Designing a minibinder against a DUF3263 protein

A tryptophan in a target loop offers its broad aromatic ring to the binder, near a helix lined with arginines. The target is a DUF3263 domain-containing protein from Actinorhabdospora filicis, possibly just one domain of it, and the binder has 92 residues. Structures and binding effects here are all computed predictions, not measurements.

Target sequence: MSLSPLELSVLRFEKAWWKRPGVKEQKIREVFGWTLTQYYQRLNALVERPEAMAAEPRVVRRLQRMRARRMYWQ

Starting binder: MSPSIESFEPVAEVLEGYSQHEKAIFLDSLEEAVGPEHFARLFDPEGLRNPEGRARLKRIKAGILAEAESPDRLEDLMQANADALKEAIAEA

Backbone model:
Amino acid sequence: MSLSPLELSVLRFEKAWWKRPGVKEQKIREVFGWTLTQYYQRLNALVERPEAMAAEPRVVRRLQRMRARRMYWQ
Amino acid sequence: MSPSIESFEPVAEVLEGYSQHEKAIFLDSLEEAVGPEHFARLFDPEGLRNPEGRARLKRIKAGILAEAESPDRLEDLMQANADALKEAIAEA
């Protein structure tokens, strides 16, 4: 089953480079209407799905590796 | 040693003003490029003692960061500079 448009938008949002503290949080609120906690809950769920790997393999592999290394973001 | 992102602060100096997420991406791509042994040297308690080696390492990291417009591009640039990064780490 393919990802929903919303799920795809979350993965594609992870392709962006955010330069300052708070800018990502502000943009997540603007685009999705979510807190950082809600955003990362959805992103963490997506990282385990085969459909996410198929859609954005570089994003998913990077996030899985970073989680395994405990290189967290907040 | 493979600590949390807060412990990576000296290694992430060139990223002043970046979010913690972007610092984590930078460190992850650096470890992928140089391998765990060279990466671990950056956190040696005795520190990096050669100022010329440290300056070269900082210049390579800053050049990569200046050119990287996305996390994918950052990964590509780290890999393209892997040999120079390893050499600078060993020299420092």
């Amino acid at each position: 089953m393919s990802l929903s448009p919303l799920e795809l938008s979350v993965l594609r949002f992870e392709k962006a480079w955010w330069k300052r503290p708070g800018v990502k949080e502000q943009k997540i609120r603007e685009v999705f209407g979510w807190t950082l906690t809600q955003y990362y809950q959805r992103l963490n769920a997506l990282v385990e799905r085969p459909e996410a790997m198929a859609a954005e393999p570089r994003v998913v592999r990077r996030l899985q590796r970073m989680r395994a290394r405990r290189m967290y973001w907040q | 040693m493979s600590p949390s992102i807060e412990s990576f602060e000296p290694v992430a100096e060139v990223l002043e003003g970046y979010s913690q997420h972007e610092k984590a991406i930078f460190l992850d791509s650096l470890e992928e490029a140089v391998g765990p042994e060279h990466f671990a040297r950056l956190f040696d308690p005795e520190g990096l003692r050669n100022p010329e080696g440290r300056a070269r390492l900082k210049r390579i990291k800053a050049g990569i960061l200046a050119e990287a417009e996305s996390p994918d591009r950052l990964e590509d640039l780290m890999q393209a500079n892997a040999d120079a990064l390893k050499e600078a780490i060993a020299e420092a």

Initially, binder Y18, E22, I25, L65, P71 and L74 surround that tryptophan, target W17. Binder D28, E31 and E32 on helix 2, with D72, E75 and D76 on helix 5, face the target's arginines. Replacements always refer to the binder, and each candidate is built from and compared with the running best.

Q: What does F8G+L74N do?

A: It brings a large predicted loss, leaving no reliable bound arrangement. Binder L74 on helix 5 lies against target W17, and polar asparagine probably covers that ring poorly. Binder F8 has no stable target contact, but glycine could loosen its loop, so either replacement may be responsible.

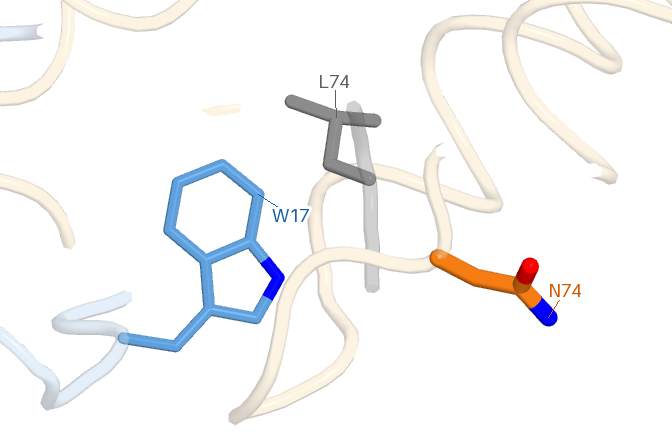
L74N is overlaid on the earlier design's pose beside target W17, with the old side chain gray, the new one orange and target residues blue. These views use one predicted model apiece and draw its polar contacts as dashes; the text follows the consensus of the predictions, so the two can differ.

Q: How does A24E+G53A+K58V fare?

A: Predicted affinity increases, making this the running best. On binder helix 2, A24 rests against target M71, whereas the longer, acidic glutamate forms a salt bridge with target R70. Binder F39 also gains contact with target W73. The salt bridge is a plausible cause, although the helix 4 replacements, both away from the target, could help indirectly.

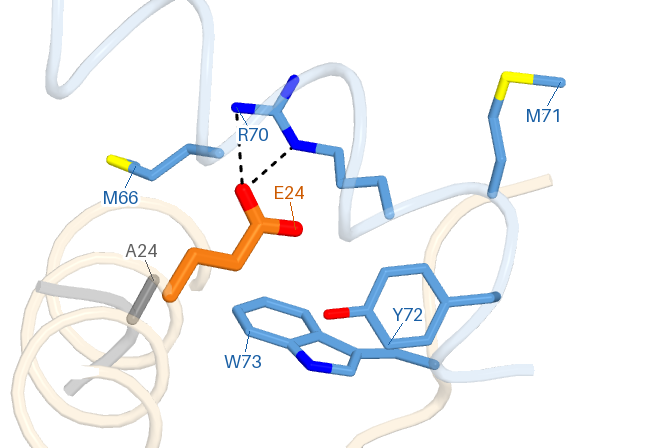
A24E is shown with target M66, R70, M71, Y72 and W73.

Q: What comes of F43R+E67Q?

A: Predicted binding is essentially unchanged, and the running best stays. Neither original residue holds a target contact. On binder helix 3, R43 now lies against target W73 and hydrogen bonds to its backbone, while binder Q67 grazes target K19. Added contacts need not improve a prediction.

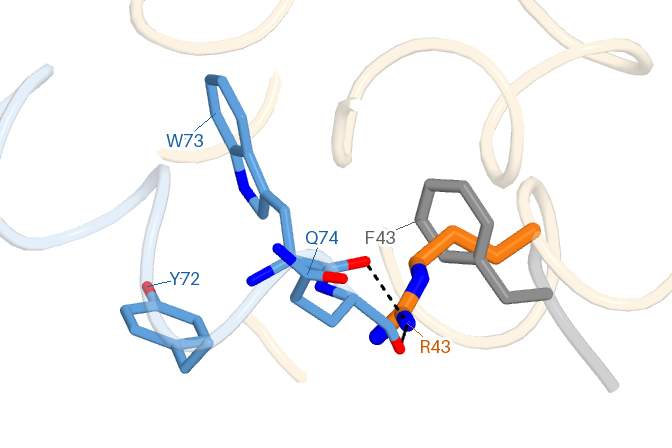
F43R appears near target Y72, W73 and Q74.

Q: And S19G+F43R+E69S?

A: This candidate outperforms in silico and becomes the running best. Binder R43 again engages target W73. Unlike the serine before it, binder G19 makes a backbone hydrogen bond with target K19, perhaps because glycine lets the loop bend. Binder position 69 still only brushes target W17, which gains binder A68 as a neighbor and loses I25. Since F43R brought no gain alongside E67Q, the loop replacements may matter here.

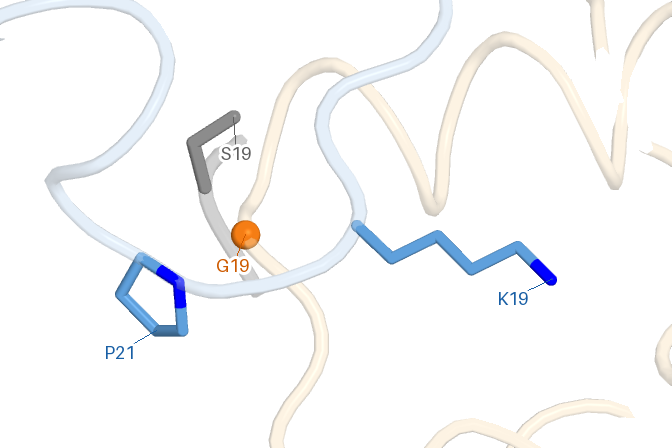
S19G is drawn with target K19 and P21.

Q: What happens with I25V+P51E+K61Q?

A: Predicted affinity holds about level, so nothing is carried forward. On binder helix 2, the smaller valine keeps isoleucine's hydrophobic contact with target M66. Binder positions 51 and 61 stay clear of the target.

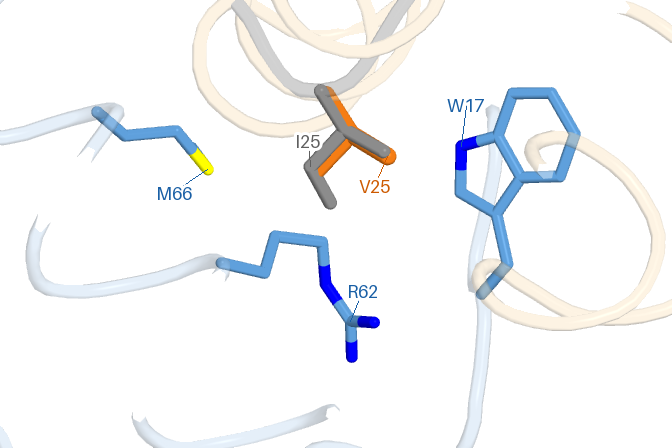
I25V is shown among target W17, R62 and M66.

Q: What is the effect of G17I+H21R+L27I?

A: The set is predicted to diminish binding sharply. Binder H21 hydrogen bonds to target K24; arginine instead pairs with target E14 and nearby backbone, but puts positive charge beside K24. Binder I27 loses leucine's contact with target W73, position 17 remains marginal, and binder G19, D28 and E31 lose hydrogen bonds. The new salt bridge apparently cannot offset these disruptions.

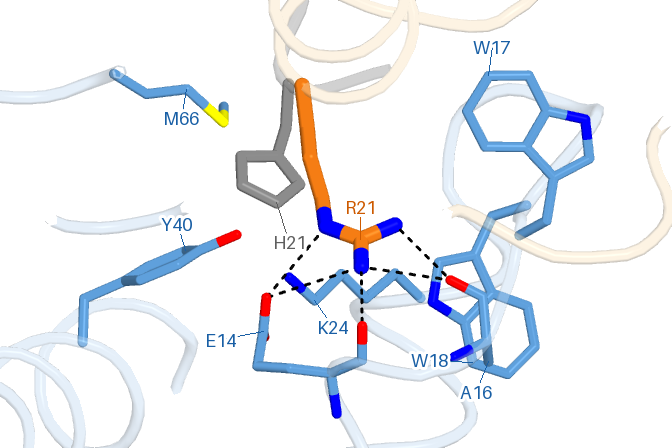
H21R is pictured with target E14, W17, K24 and their neighbors.

Q: Where does F39I+A68G lead?

A: Predicted affinity decreases. Binder F39 on helix 3 touches target W73, and loop residue A68 touches target W17. Neither smaller replacement keeps its contact, suggesting that one or both rings benefit from the cover.

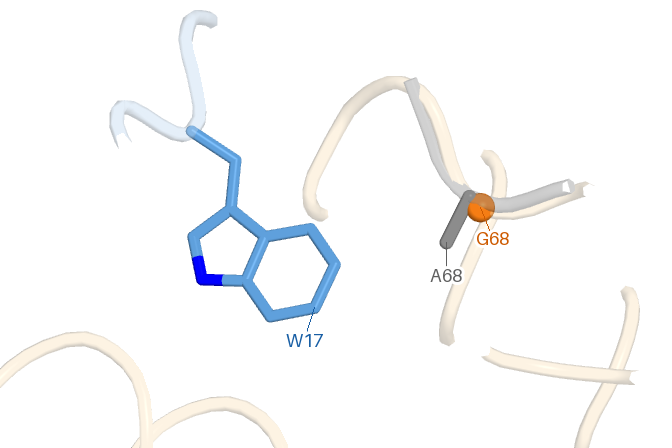
A68G is shown beside target W17.

Q: How does G19S+D28R+P71G compare?

A: It underperforms badly in silico, with no trustworthy complex. Binder D28 forms salt bridges with target R65 and R69, which arginine would likely repel. P71G removes a rigid ring nestled against target K15, A16, W17 and R62, and G19S may disturb the backbone bond to target K19. Their shares cannot be separated.

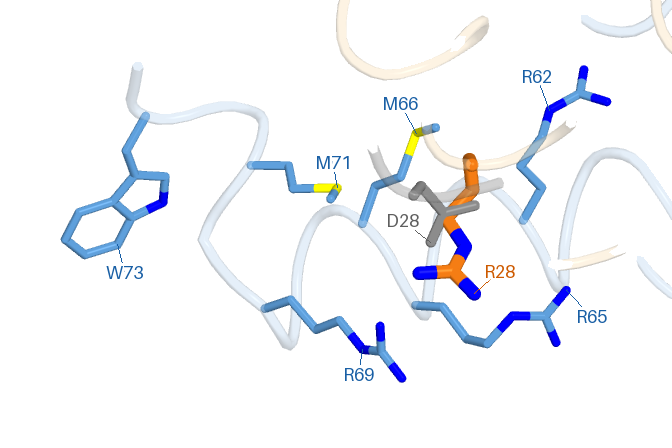
D28R is drawn near target R62, R65, M66 and R69.

Q: What follows from E24Q+E31K?

A: The result is a predicted loss. Neutral Q24 gives up the binder's salt bridge to target R70 and its contact with W73. Binder K31 turns attraction to target R69 into a meeting of like charges, and loses the hydrogen bond to W73. Binder L27, R43 and A68 also shed interactions. This face of helix 2 seems to need its acids.

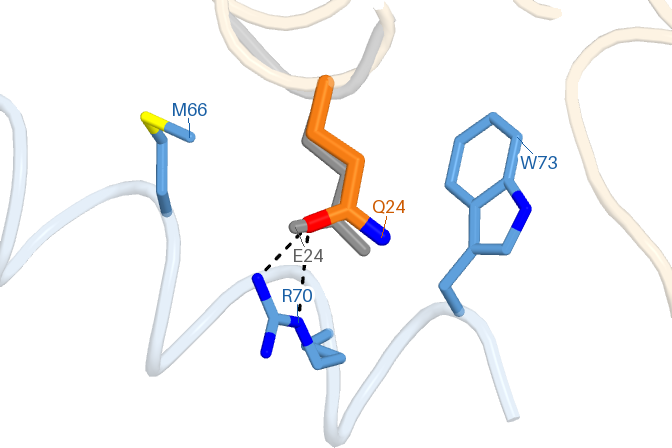
E24Q appears with target M66, R70 and W73.

Q: What about G19Y+H21F+E22I?

A: Predicted affinity decreases steeply. Binder Y19 loses the backbone bond to target K19. Binder F21, whose side chain cannot hydrogen bond, leaves target K24 for Y72. Binder I22 abandons glutamate's contacts with target W17, W18 and K19. Despite new W17 contacts elsewhere, this patch appears poorly suited to these hydrophobic side chains.

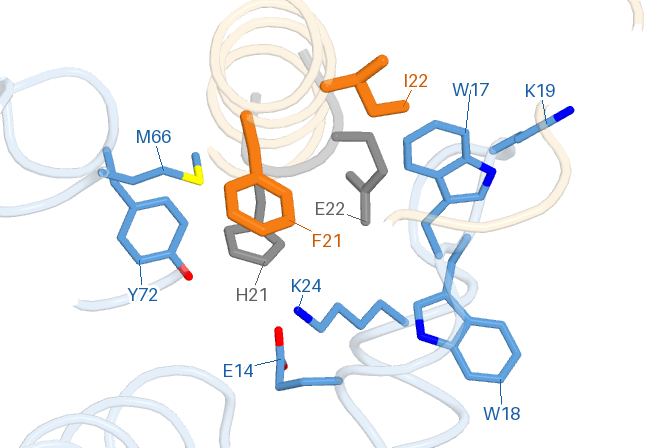
H21F and E22I are shown with target W17, W18, K19, K24 and Y72.

Q: How does E22Y+E24R+E31Y perform?

A: A large predicted loss follows. Binder Y22 keeps target W17 and K19 but loses W18. Binder R24 moves from target R70 to Y72, and Y31 touches target R69 without a salt bridge. Binder F39 and R43 lose interactions with target W73. Surface contact seems a poor substitute for charge pairing here.

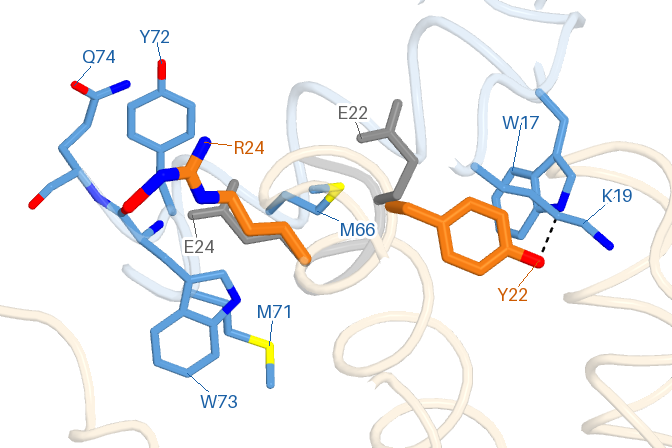
E24R and E22Y are drawn with target W17, K19, Y72 and nearby residues.

Q: What does A66E+A68I change?

A: The pair is predicted to boost binding and becomes the running best. Binder I68 keeps alanine's contact with target W17 and offers more hydrophobic surface, a likely benefit, though E66 may contribute without touching the target. Binder H21 shifts from target K24 to E14 and Y40, while binder E22 pairs with K24. Binder G19's backbone bond and L65's contact with W17 disappear, so neither seems essential.

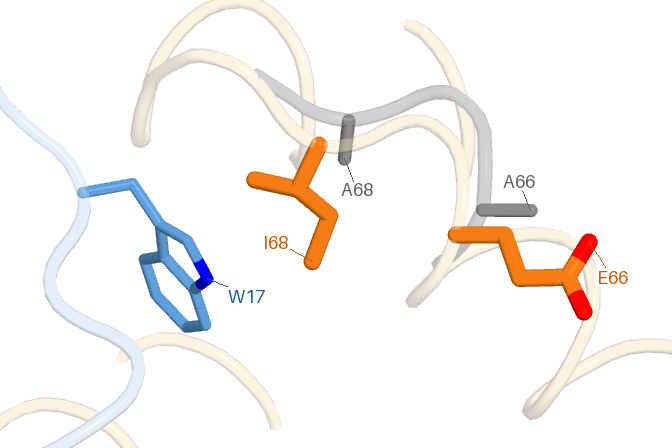
A68I and A66E are shown with target W17.

Q: What results from E24V+D28Q?

A: This candidate underperforms in silico. Binder V24 trades target R70 and W73 for M66. Binder Q28 hydrogen bonds to the backbone of target R62 and M66, but forfeits the salt bridges to R65 and R69. Binder E31 also loses its bonds to target Y72 and W73. The neutral contacts apparently fall short of the charged ones.

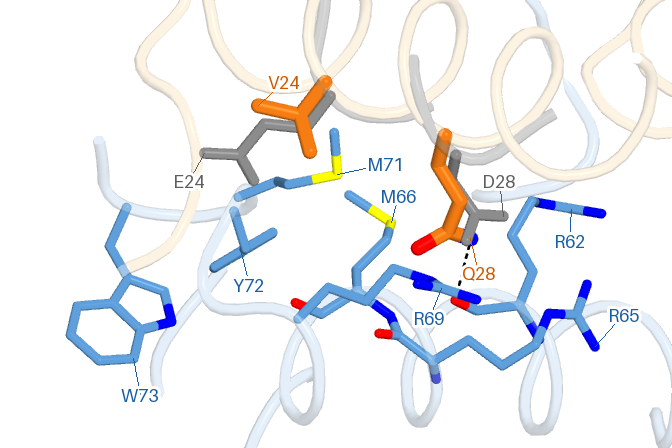
D28Q and E24V appear with target R62, R65, M66, R69 and W73.

Q: And E31R+E32N?

A: These replacements are predicted to diminish binding. Binder R31 sets positive charge next to target R69, where glutamate made a salt bridge. Binder N32 hydrogen bonds to R69 but lacks the charge that paired with both it and target R65. Weaker electrostatic attraction is the likely explanation.

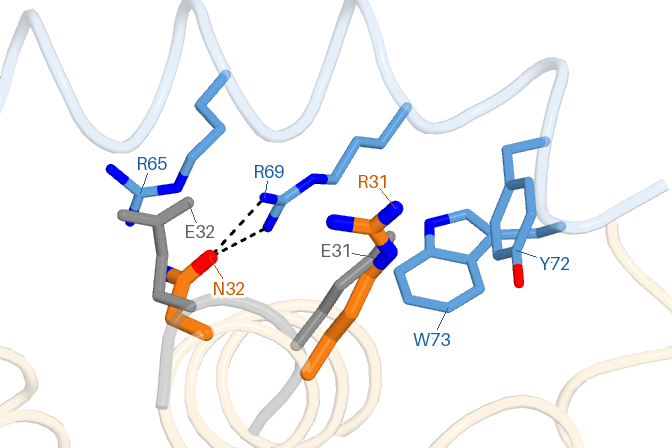
E31R and E32N are pictured with target R65, R69, Y72 and W73.

Q: How does E22W+R43W+P71W fare?

A: Predicted affinity decreases drastically, and the binder finds no convincing placement. The replacements remove binder E22's pairing with target K24, R43's arginine at target W73, and P71's compact fit beside target W17. Bulky tryptophans may crowd these sites, but no modelled contacts can confirm it.

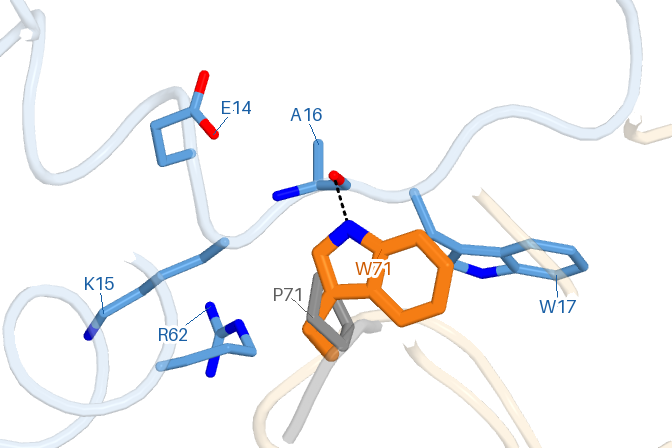
P71W is shown near target K15, A16, W17 and R62.

Q: What does L27F+E75V+D76K do?

A: It gives a severe predicted loss, without a dependable complex. On binder helix 5, E75 pairs with target R58, R62 and R65, and D76 with R58. Neutralizing one and reversing the other probably undermines that attraction, although L27F may also crowd target W73.

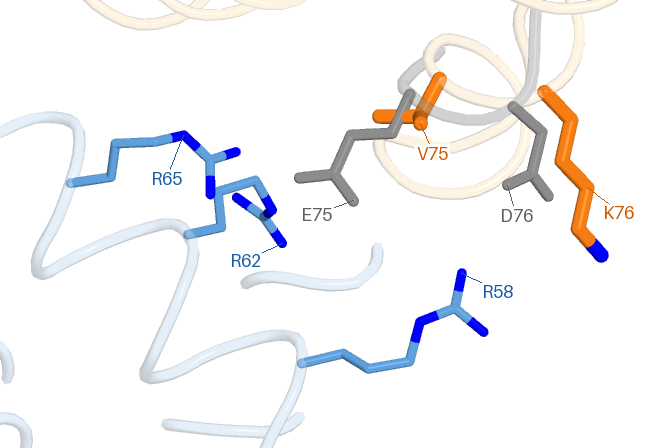
E75V and D76K are drawn with target R58, R62 and R65.

Q: What comes of E24F+S70E+D72I?

A: It underperforms heavily in silico, and its placement is uncertain. Hydrophobic side chains cannot make binder E24's salt bridge to target R70 or D72's to target R58 and R62. Binder S70 only skims the target, and the acid added there does not rescue the prediction.

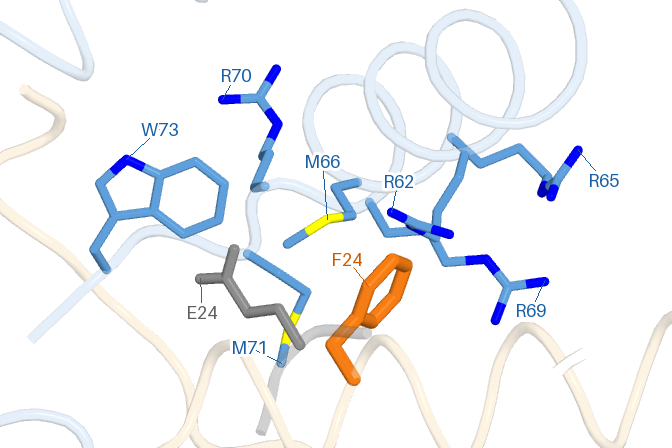
E24F appears with target M66, R69, R70, W73 and their neighbors.

Q: What happens with E16K+H21S+E32F?

A: Predicted affinity decreases. Binder S21, probably too short, loses histidine's hold on target E14 and Y40. Binder F32 touches target R65 but makes no salt bridges, and position 16 stays off the interface. Binder E22 and E24 also lose their salt bridges, so the effect extends beyond the replaced positions.

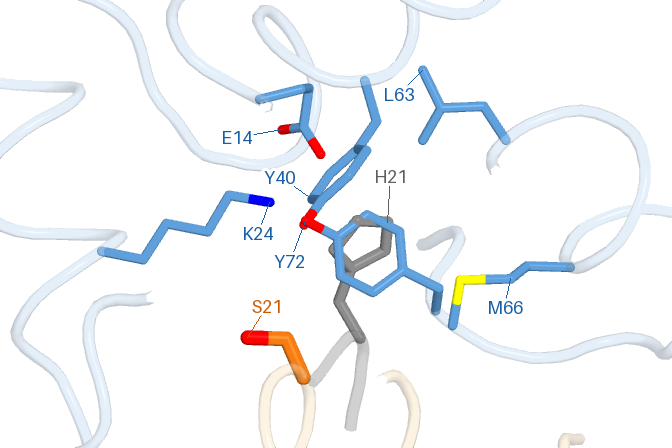
H21S is shown with target E14, K24, Y40 and Y72.

The best design overall is the candidate that adds A66E+A68I, carrying S19G+A24E+F43R+G53A+K58V+A66E+A68I+E69S in total. Its modelled interface is confident, and its predicted affinity is far above the start's.

Final binder: MSPSIESFEPVAEVLEGYGQHEKEIFLDSLEEAVGPEHFARLRDPEGLRNPEARARLVRIKAGILEEISSPDRLEDLMQANADALKEAIAEA

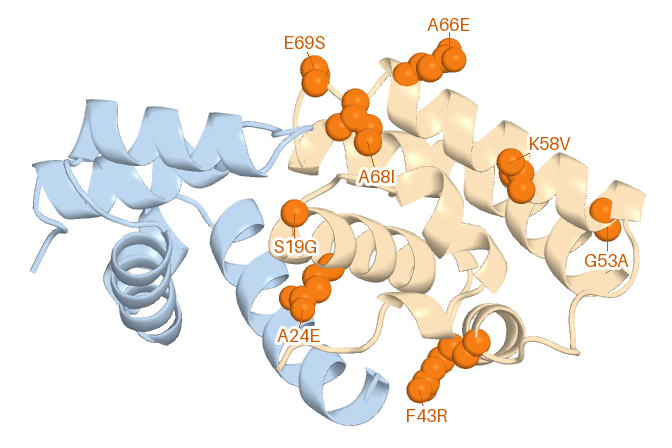
The final complex shows the target in pale blue, the binder in pale orange and side chains that differ from the start as orange spheres.

The predictions favor an acidic binder face: E24 for target R70; D28, E31 and E32 for target R65 and R69; and D72, E75 and D76 for target R58, R62 and R65. They also favor nonpolar cover for target W17 from binder I68, P71 and L74, with L27 and F39 against target W73, where R43 adds a backbone bond. Binder H21 and E22 supply polar partners for target E14 and K24, and position 25 accepts isoleucine or valine against target M66.

The predictions argue against neutralizing or reversing the interface acids, stripping cover from the tryptophans, or putting bulky hydrophobic residues at binder positions 21 and 22. Because replacements come in groups, these patterns are better supported than the verdict on any single residue.